The target is a DUF1579 domain-containing protein from Rhodobacterales.

Target sequence: MHRPLLTLLACLATGAALAQTPERPLPRDIFAHLAANTWAFPDVTGMHCDENPHSITFDTARKTSWFDWRGPMTNYLGEIDQQGVYDVLESDDGSITMFLHGEQRTTDAGEPVVWILRLIDGGEAYCWDRTDWSPPRCTHLHIRCHGPAPMS

Starting nanobody, numbered sequentially along the chain: QVQLVESGGGSVQAGGSLRLSCAASGYTYSIWLVAWFRQAPGKGDERVAVIDIPFEKTNYADSVKGRFTISQDNAKNTVYLQMNSLKPEDTALYYCASLSVEAYKKNKLNWGQGTQVTVSS

Folding the sequences together gives this model.
Amino acid sequence: MHRPLLTLLACLATGAALAQTPERPLPRDIFAHLAANTWAFPDVTGMHCDENPHSITFDTARKTSWFDWRGPMTNYLGEIDQQGVYDVLESDDGSITMFLHGEQRTTDAGEPVVWILRLIDGGEAYCWDRTDWSPPRCTHLHIRCHGPAPMS
Amino acid sequence: QVQLVESGGGSVQAGGSLRLSCAASGYTYSIWLVAWFRQAPGKGDERVAVIDIPFEKTNYADSVKGRFTISQDNAKNTVYLQMNSLKPEDTALYYCASLSVEAYKKNKLNWGQGTQVTVSS
């Protein structure tokens, strides 16, 4: 009796864990959360937080954002990451809609692309979506970096 | 789950061409980066080509630059590696890998079993 129930519970728990993996609560203030942390692409052989983390900052009015990398490092495309400057167009608790200064990419309709930064996993990561994508997408995943322990 | 299946490997004489395919299935909406790797006998893995799918940008290892081309077919969820002017040194197991939201949670790439390419003199 217990063996069949344990097997069923294990199968249900496996399925239930996948189906019931709880969404972590979003941070109360997405701007403060982004600015309080550094971020990096995940390296599938390790974390890139030690190599090319970036900081995200905003002006006081939260109308402009800056994405700043630690230094000139070659990325996975063989390019040197450069500061990104965006106009902040709108936001909610989990996303910020932003327009990149100098954006040259266009939608299929010929309009300049407008990006959406989305927090995922309760703010442990963010990804990019676009206002013209249907269904929504989550691309260019970045993870929250954890700094070294403070020196005492 | 994202699954990747490679195909198109085989044997070819030096100077010949092959086209490898990397077909993705499952939750493909979150795939944004696909790379081709190869592993030659007695050597570590080499990333030979990468494509950033939303930006349609590519990068190549110096060893294959000018000979290999990575591309995608948006409608088929498939990334290709066109290999021209093949050399015996290109003999390896070729496999593709992708980065997705699901892969980040496991701290692992999604990758397939690979397809063998053998280039004879």

All the structures and changes in binding below are computed predictions, not measurements.

## Trial 1: V101W

Does the V101W variant show enhanced affinity over the starting design? No, its predicted affinity is greatly diminished. Val101, in the binder's CDR3 loop, rests against the target's Cys138. With tryptophan there, the binder has no reliable placement on the target. The double ring may be too bulky for the site, and Val101 stays.

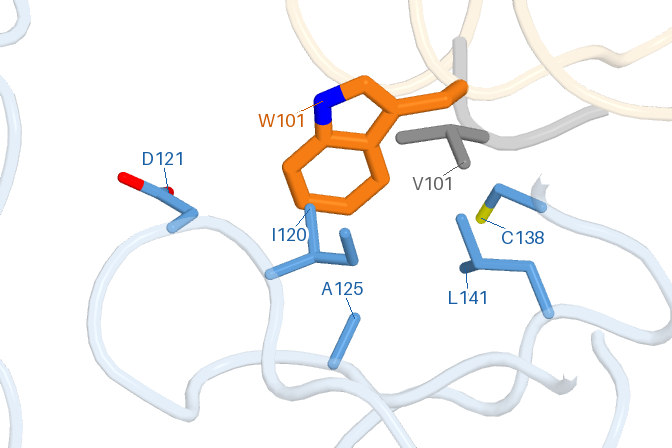
V101W, with the old side chain in gray, the new one in orange, and target residues Ile120, Asp121, Ala125, Cys138 and Leu141 in blue. Each close-up shows one of several predicted models, with close polar atoms joined by dashes; a bond that most other predictions lack is treated as absent in the text.

## Trial 2: I31F, P54V and V101Y

Is a variant with I31F, P54V and V101Y at least as good as the starting design? Yes, and it is predicted to surpass it. The binder shifts, and its Tyr101 trades valine's contact with Cys138 for the target's Ile120, Asp121, Ala125 and Leu141, with a hydrogen bond to Asp121. A ring tipped with a hydroxyl plausibly suits this greasy patch with an acid beside it.

In CDR2, Val54 keeps proline's contacts with the target's Trp133, Thr139 and His140 and adds Trp115. In CDR1, Ile31 only grazes the target's Arg137, and Phe31 finds no lasting partner. The binder also gives up a few contacts, including the salt bridge from its Lys57 to the target's Glu79. No single mutation can take the credit, and all three carry forward.

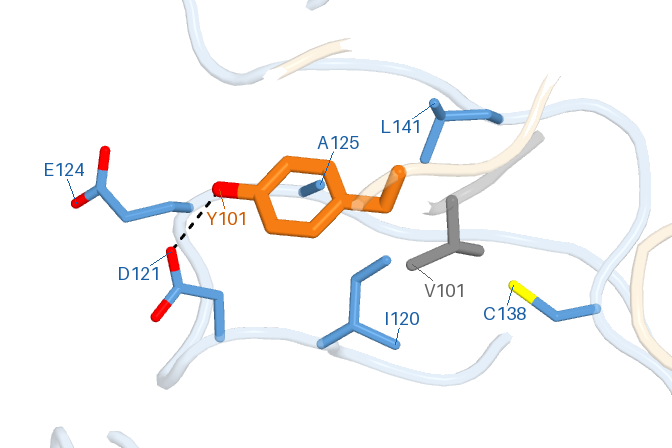
V101Y beside target residues Ile120, Asp121, Glu124, Ala125, Cys138 and Leu141.

## Trial 3: Y29F, W32Y and F55N

Do Y29F, W32Y and F55N make binding tighter or looser than in the best design so far? Much looser, according to the prediction. Beforehand, the binder's Tyr29 lies along target residues Pro136 to Cys138, its Trp32 meets Phe41, Thr139 and His140, and its Phe55 meets Arg105, Trp115 and His140. The variant has no convincing bound structure. Shrinking two aromatic side chains around His140 is a plausible cause, though the effects can't be separated. None of the three is kept.

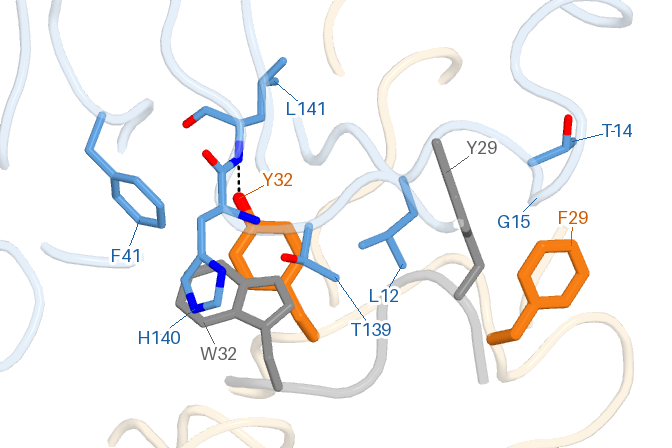
W32Y and Y29F, with target residues including Phe41, Thr139, His140 and Leu141.

## Trial 4: L33F

Would L33F disrupt binding to the target? Yes, predicted binding is weaker than in the best design so far. Leu33, in CDR1, sits against the target's Tyr76 and Leu77. Phe33 instead touches Asp43 and Val44, with the whole binder docked differently. The rigid ring probably doesn't fit where leucine does, and leucine stays.

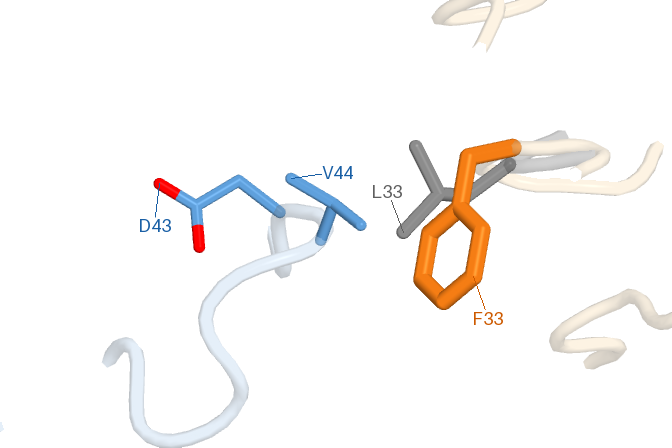
L33F near the target's Asp43 and Val44, with the old binder laid onto the new pose.

## Trial 5: V50F

Would V50F make the binder better? Probably not; the prediction is far worse than for the best design so far. Val50, in CDR2, also leans on the target's Tyr76 and Leu77, and the phenylalanine variant settles into no clear binding position. There may be too little room for a ring at this spot. The mutation is dropped.

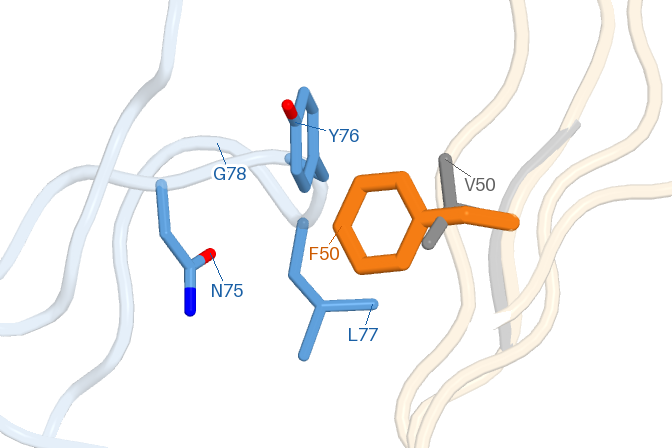
V50F laid onto the earlier design's pose, beside target residues Asn75 to Gly78.

## Trial 6: N59V

Would the N59V variant bind better or worse than the best design so far? It is predicted to bind far worse. Asn59, in CDR2, touches the target's Leu77, so a hydrophobic replacement might seem a natural match. Yet valine yields no dependable complex, and that contact doesn't explain why. Asn59 stays.

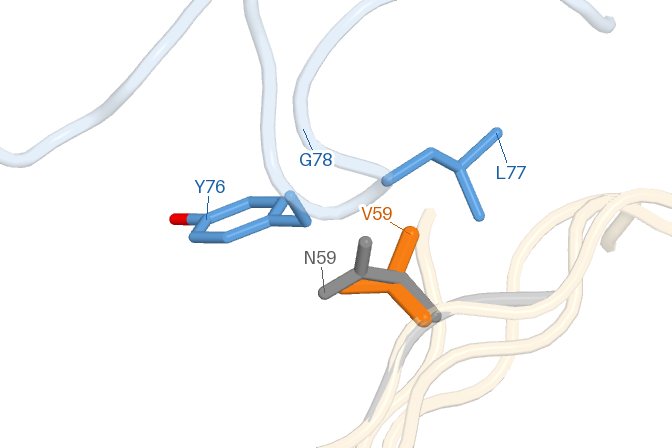
N59V laid onto the earlier design's pose, beside the target's Tyr76, Leu77 and Gly78.

## Trial 7: D52E

Does D52E enhance affinity over the best design so far? No, computed affinity falls sharply. Asp52, in CDR2, contacts the target's Leu77 and hydrogen-bonds to His140. Glutamate carries the same charge one carbon farther out, and with it the binder can't be placed reliably. Reach appears to matter here, so aspartate remains.

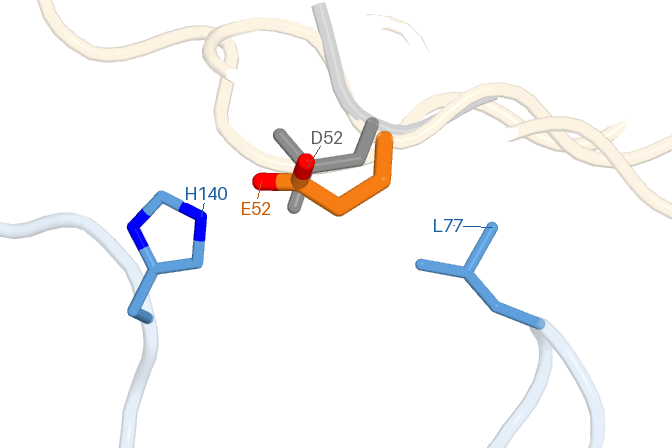
D52E laid onto the earlier design's pose, with the target's Leu77 and His140.

## Trial 8: Y29D

Does Y29D clear the bar set by the best design so far? Yes, it roughly matches it in predicted binding. The binder's Tyr29 lies against the target's Pro136, Arg137 and Cys138, with a backbone-to-backbone hydrogen bond to Cys138. Asp29 only brushes that stretch, while other contacts rearrange, including a regained hydrogen bond from the binder's Asp52 to the target's Tyr76. The ring seems dispensable, but with no gain the mutation isn't kept.

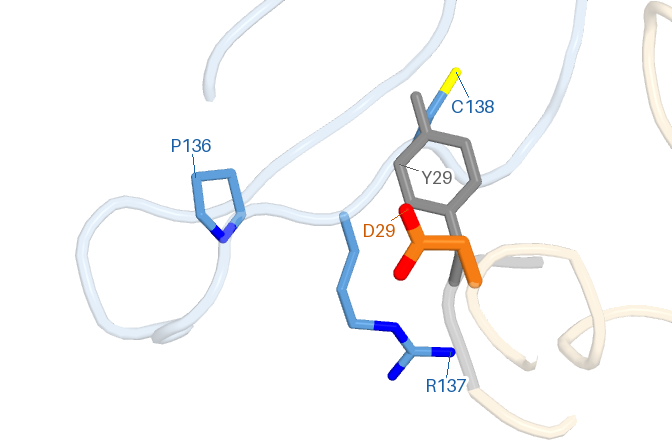
Y29D alongside target residues Pro136, Arg137 and Cys138.

## Trial 9: Y29A

Does the Y29A variant hold the target more tightly or more loosely than the best design so far? More tightly, in the prediction. The binder's Ala29 gives up tyrosine's packing but keeps the backbone hydrogen bond to the target's Cys138, which Asp29 lacks. Elsewhere, the target's Tyr76 loses the binder's Arg47 and Val50 but gains a contact with Trp32 and a hydrogen bond with Asp52. A small side chain may let the binder settle better while the backbones stay paired. Y29A carries forward.

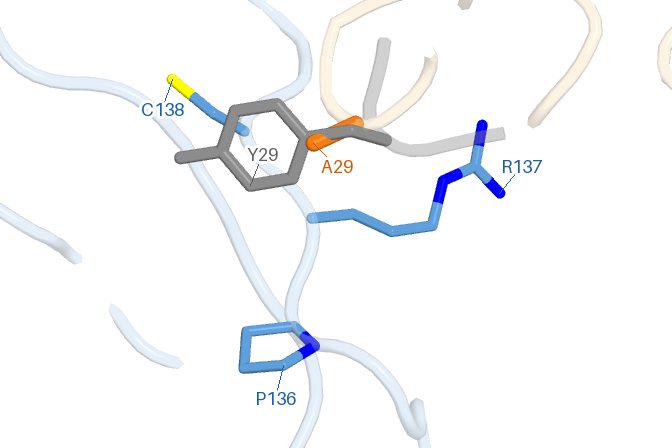
Y29A alongside target residues Pro136, Arg137 and Cys138.

## Trial 10: L33S

Would L33S disrupt binding? Yes, modelled binding drops far below that of the best design so far. The binder's Leu33 now nestles against the target's Phe41 and Tyr76, and serine leaves no well-defined complex. It is probably too small and polar to cover those rings. Since phenylalanine also does worse, the site seems to care about shape as well as greasiness. Leucine stays.

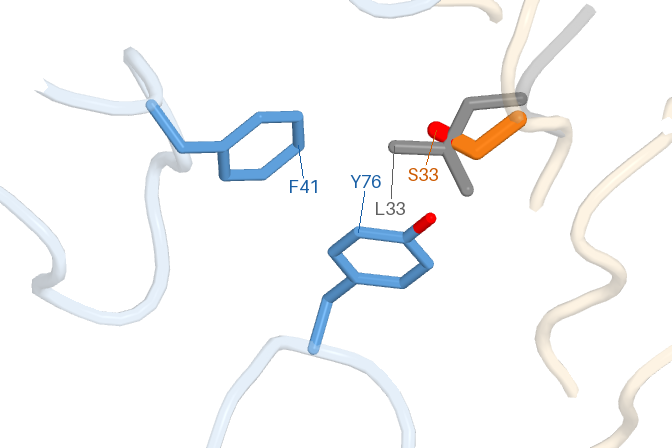
L33S laid onto the earlier design's pose, with the target's Phe41 and Tyr76.

## Trial 11: Y101I

Would Y101I improve on the best design so far? Probably not; its predicted binding is worse. The binder's Tyr101 spans the target's Ile120, Asp121, Ala125 and Leu141, whereas Ile101 reaches only Ile120 and loses the hydrogen bond to Asp121. The binder shifts, and new contacts with the target's Val44 apparently don't compensate. This suggests that hydrophobicity alone can't replace tyrosine's length and hydroxyl. Tyr101 is retained.

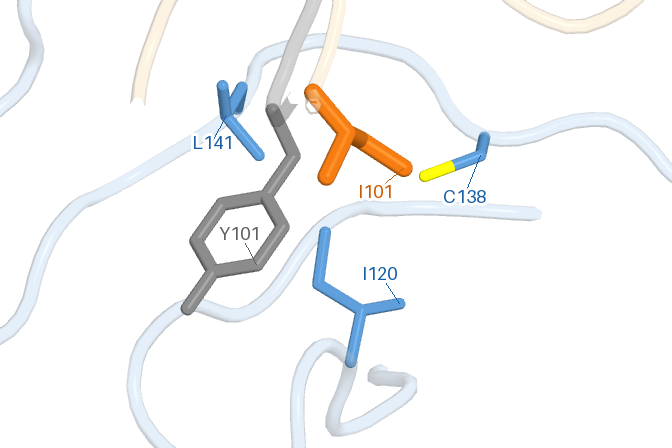
Y101I near the target's Ile120, Cys138 and Leu141, with the old binder laid onto the new pose.

## Trial 12: D52N, K106R and L109N

Would a variant with D52N, K106R and L109N bind better or worse than the best design so far? Far worse, by the prediction. In a shifted pose, the binder's Asn52 keeps the hydrogen bond to the target's His140 but loses Tyr76 and Leu77. In CDR3, Asn109 gives up leucine's hydrophobic contact with the target's Val44, while position 106 has no stable partner before or after. The losses at 52 and 109 are the likelier causes, but neither is isolated. All three mutations are dropped.

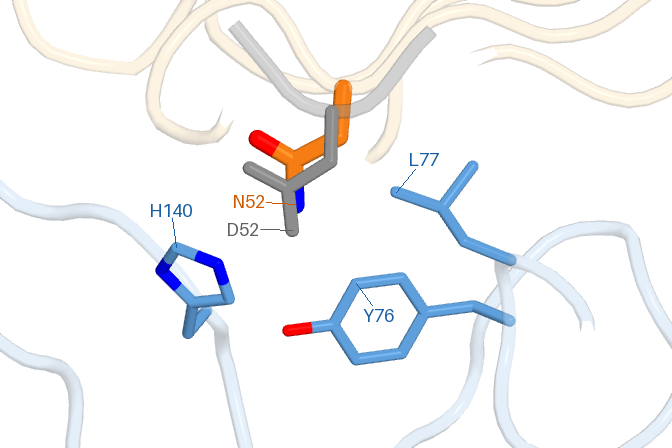
D52N with target residues Tyr76, Leu77 and His140.

## Trial 13: A29V

Does A29V enhance affinity over the best design so far? No, the expected affinity is diminished. The binder's Val29 keeps the backbone hydrogen bond to the target's Cys138 and even adds a contact with Arg137. But the binder moves, parting its Trp32 from the target's Tyr76 and its Leu99 from Phe41. Extra bulk here seems to cost more elsewhere than it earns locally, and alanine stays.

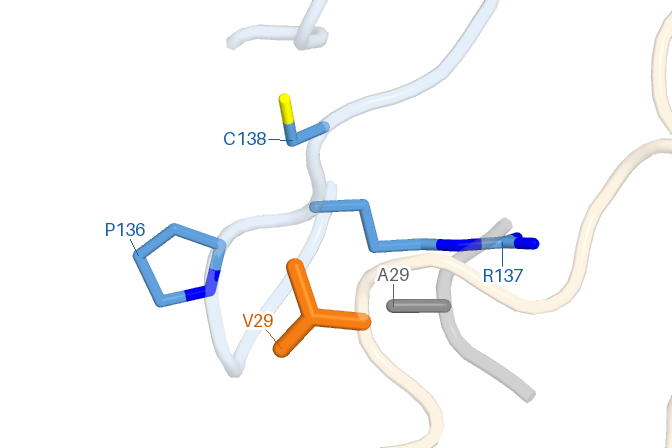
A29V alongside target residues Pro136, Arg137 and Cys138.

## Trial 14: S100N

Is the S100N variant at least as good as the best design so far? No, it is predicted to fall far short. Ser100, in CDR3, makes only glancing contact with the target's Leu141, yet asparagine leaves no trustworthy binding position. The contacts don't account for so large an effect. Serine remains.

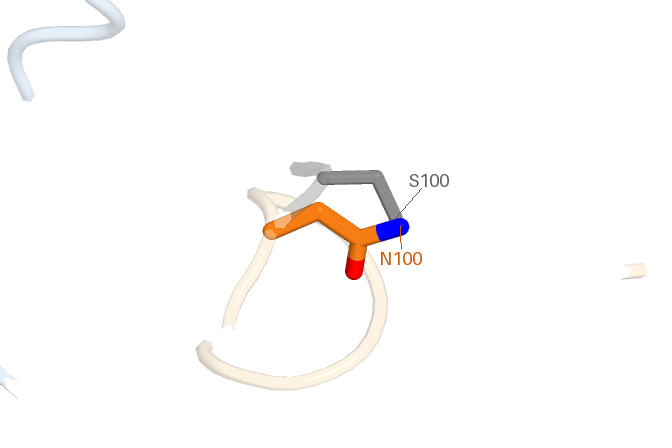
S100N, with no target residue close enough to be drawn.

## Trial 15: V54D, Y104L and K106L

Do V54D, Y104L and K106L tighten or loosen binding relative to the best design so far? They are predicted to loosen it greatly. The binder's Val54 sits among the target's Trp115, Trp133, Thr139 and His140, its Tyr104 touches Pro42 and Ile143, and its Lys106 has no consistent contact. The variant gives no credible complex. A charge pressed against two tryptophans could be costly, as could losing the ring at 104, but this trial can't apportion blame. None is kept.

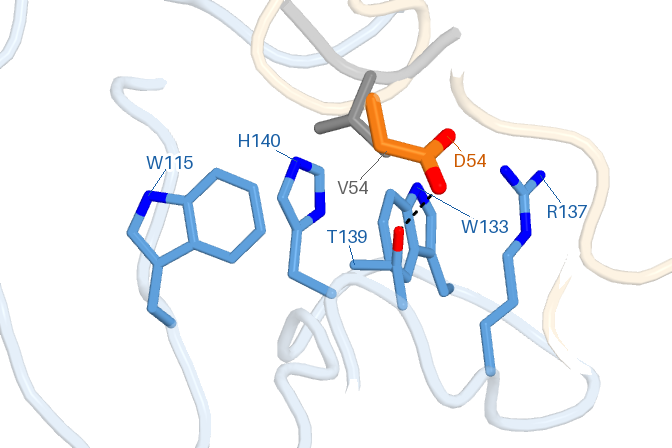
V54D among target residues Trp115, Trp133, Arg137, Thr139 and His140.

## Trial 16: D52E with Ala29

Would D52E disrupt binding now that the binder carries Ala29? Yes, predicted binding is far weaker than in the best design so far. The binder's Asp52 now hydrogen-bonds to both Tyr76 and His140 on the target and touches Leu77. Glutamate again leaves the placement uncertain, reinforcing the inference that the longer side chain doesn't fit. Asp52 stays.

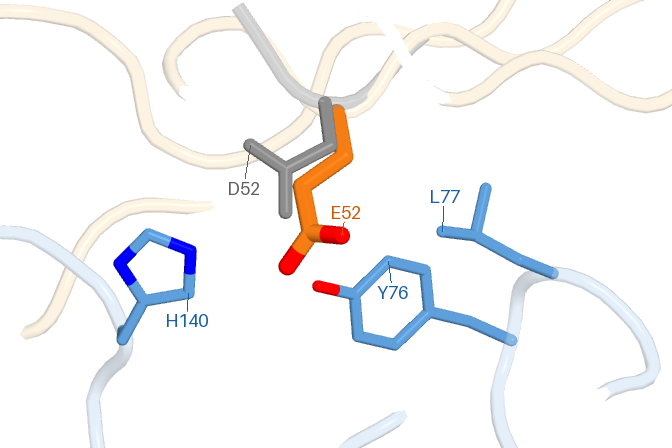
D52E laid onto the earlier design's pose, with the target's Tyr76, Leu77 and His140.

## Trial 17: L99E

Would L99E make the binder better? Probably, yes: it is predicted to beat the best design so far. Leu99, in CDR3, rests on the target's Phe41 and Pro42. Glu99 contacts Pro42 and Val44 and hydrogen-bonds to the backbone of Asp43 and Val44. An acid next to the target's Asp43 might look unpromising, but backbone NH groups are good partners for a carboxylate.

The binder's Asn59 also gains a hydrogen bond to the backbone of the target's Tyr76. These gains appear to outweigh the lost packing against Phe41 and a lost salt bridge from the binder's Lys105 to the target's Asp121. L99E is kept.

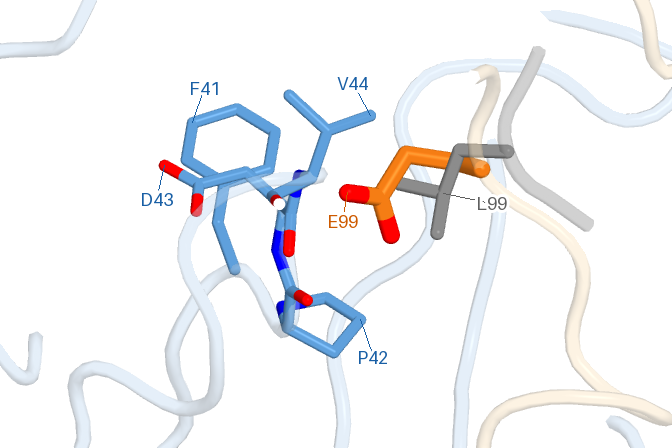
L99E with target residues Phe41, Pro42, Asp43 and Val44.

## The final design

The best design overall comes from trial 17 and carries Y29A, I31F, P54V, L99E and V101Y. It is predicted to bind far better than the starting nanobody, with a confidently modelled interface.

Final sequence: QVQLVESGGGSVQAGGSLRLSCAASGYTASFWLVAWFRQAPGKGDERVAVIDIVFEKTNYADSVKGRFTISQDNAKNTVYLQMNSLKPEDTALYYCASESYEAYKKNKLNWGQGTQVTVSS

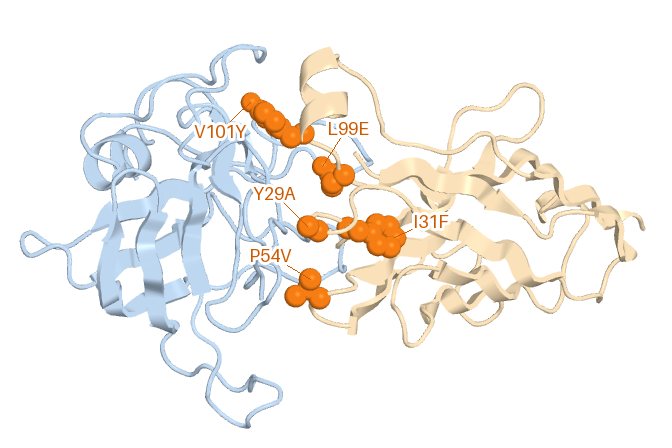
The whole final complex, with the target in pale blue, the binder in pale orange and the side chains that differ from the start as orange spheres.

## What this target wants

The predictions favor hydrophobic packing combined with well-placed hydrogen bonds. In CDR3, that means tyrosine at 101 for the target's Ile120, Asp121, Ala125 and Leu141, and glutamate at 99 for the backbone of Asp43 and Val44. In CDR2, they favor a short acid, Asp52, bridging the target's Tyr76 and His140. In CDR1, they favor alanine at 29, where the backbone pairs with the target's Cys138, and leucine at 33 against Val44 and Tyr76.

The binder's Trp32, Val54 and Phe55 surround the target's His140, while its Tyr104 covers Pro42 and Ile143 and its Leu109 covers Val44. These aromatic and hydrophobic side chains look worth keeping, although they are changed only in combinations.

The predictions disfavor extra bulk at binder positions 33, 50 and 52, serine at 33, valine at 59, asparagine at 100, and tryptophan or isoleucine at 101. The positions facing the target's Tyr76 and Leu77 call for particular care, since even aspartate to glutamate there brings a large loss in predicted binding.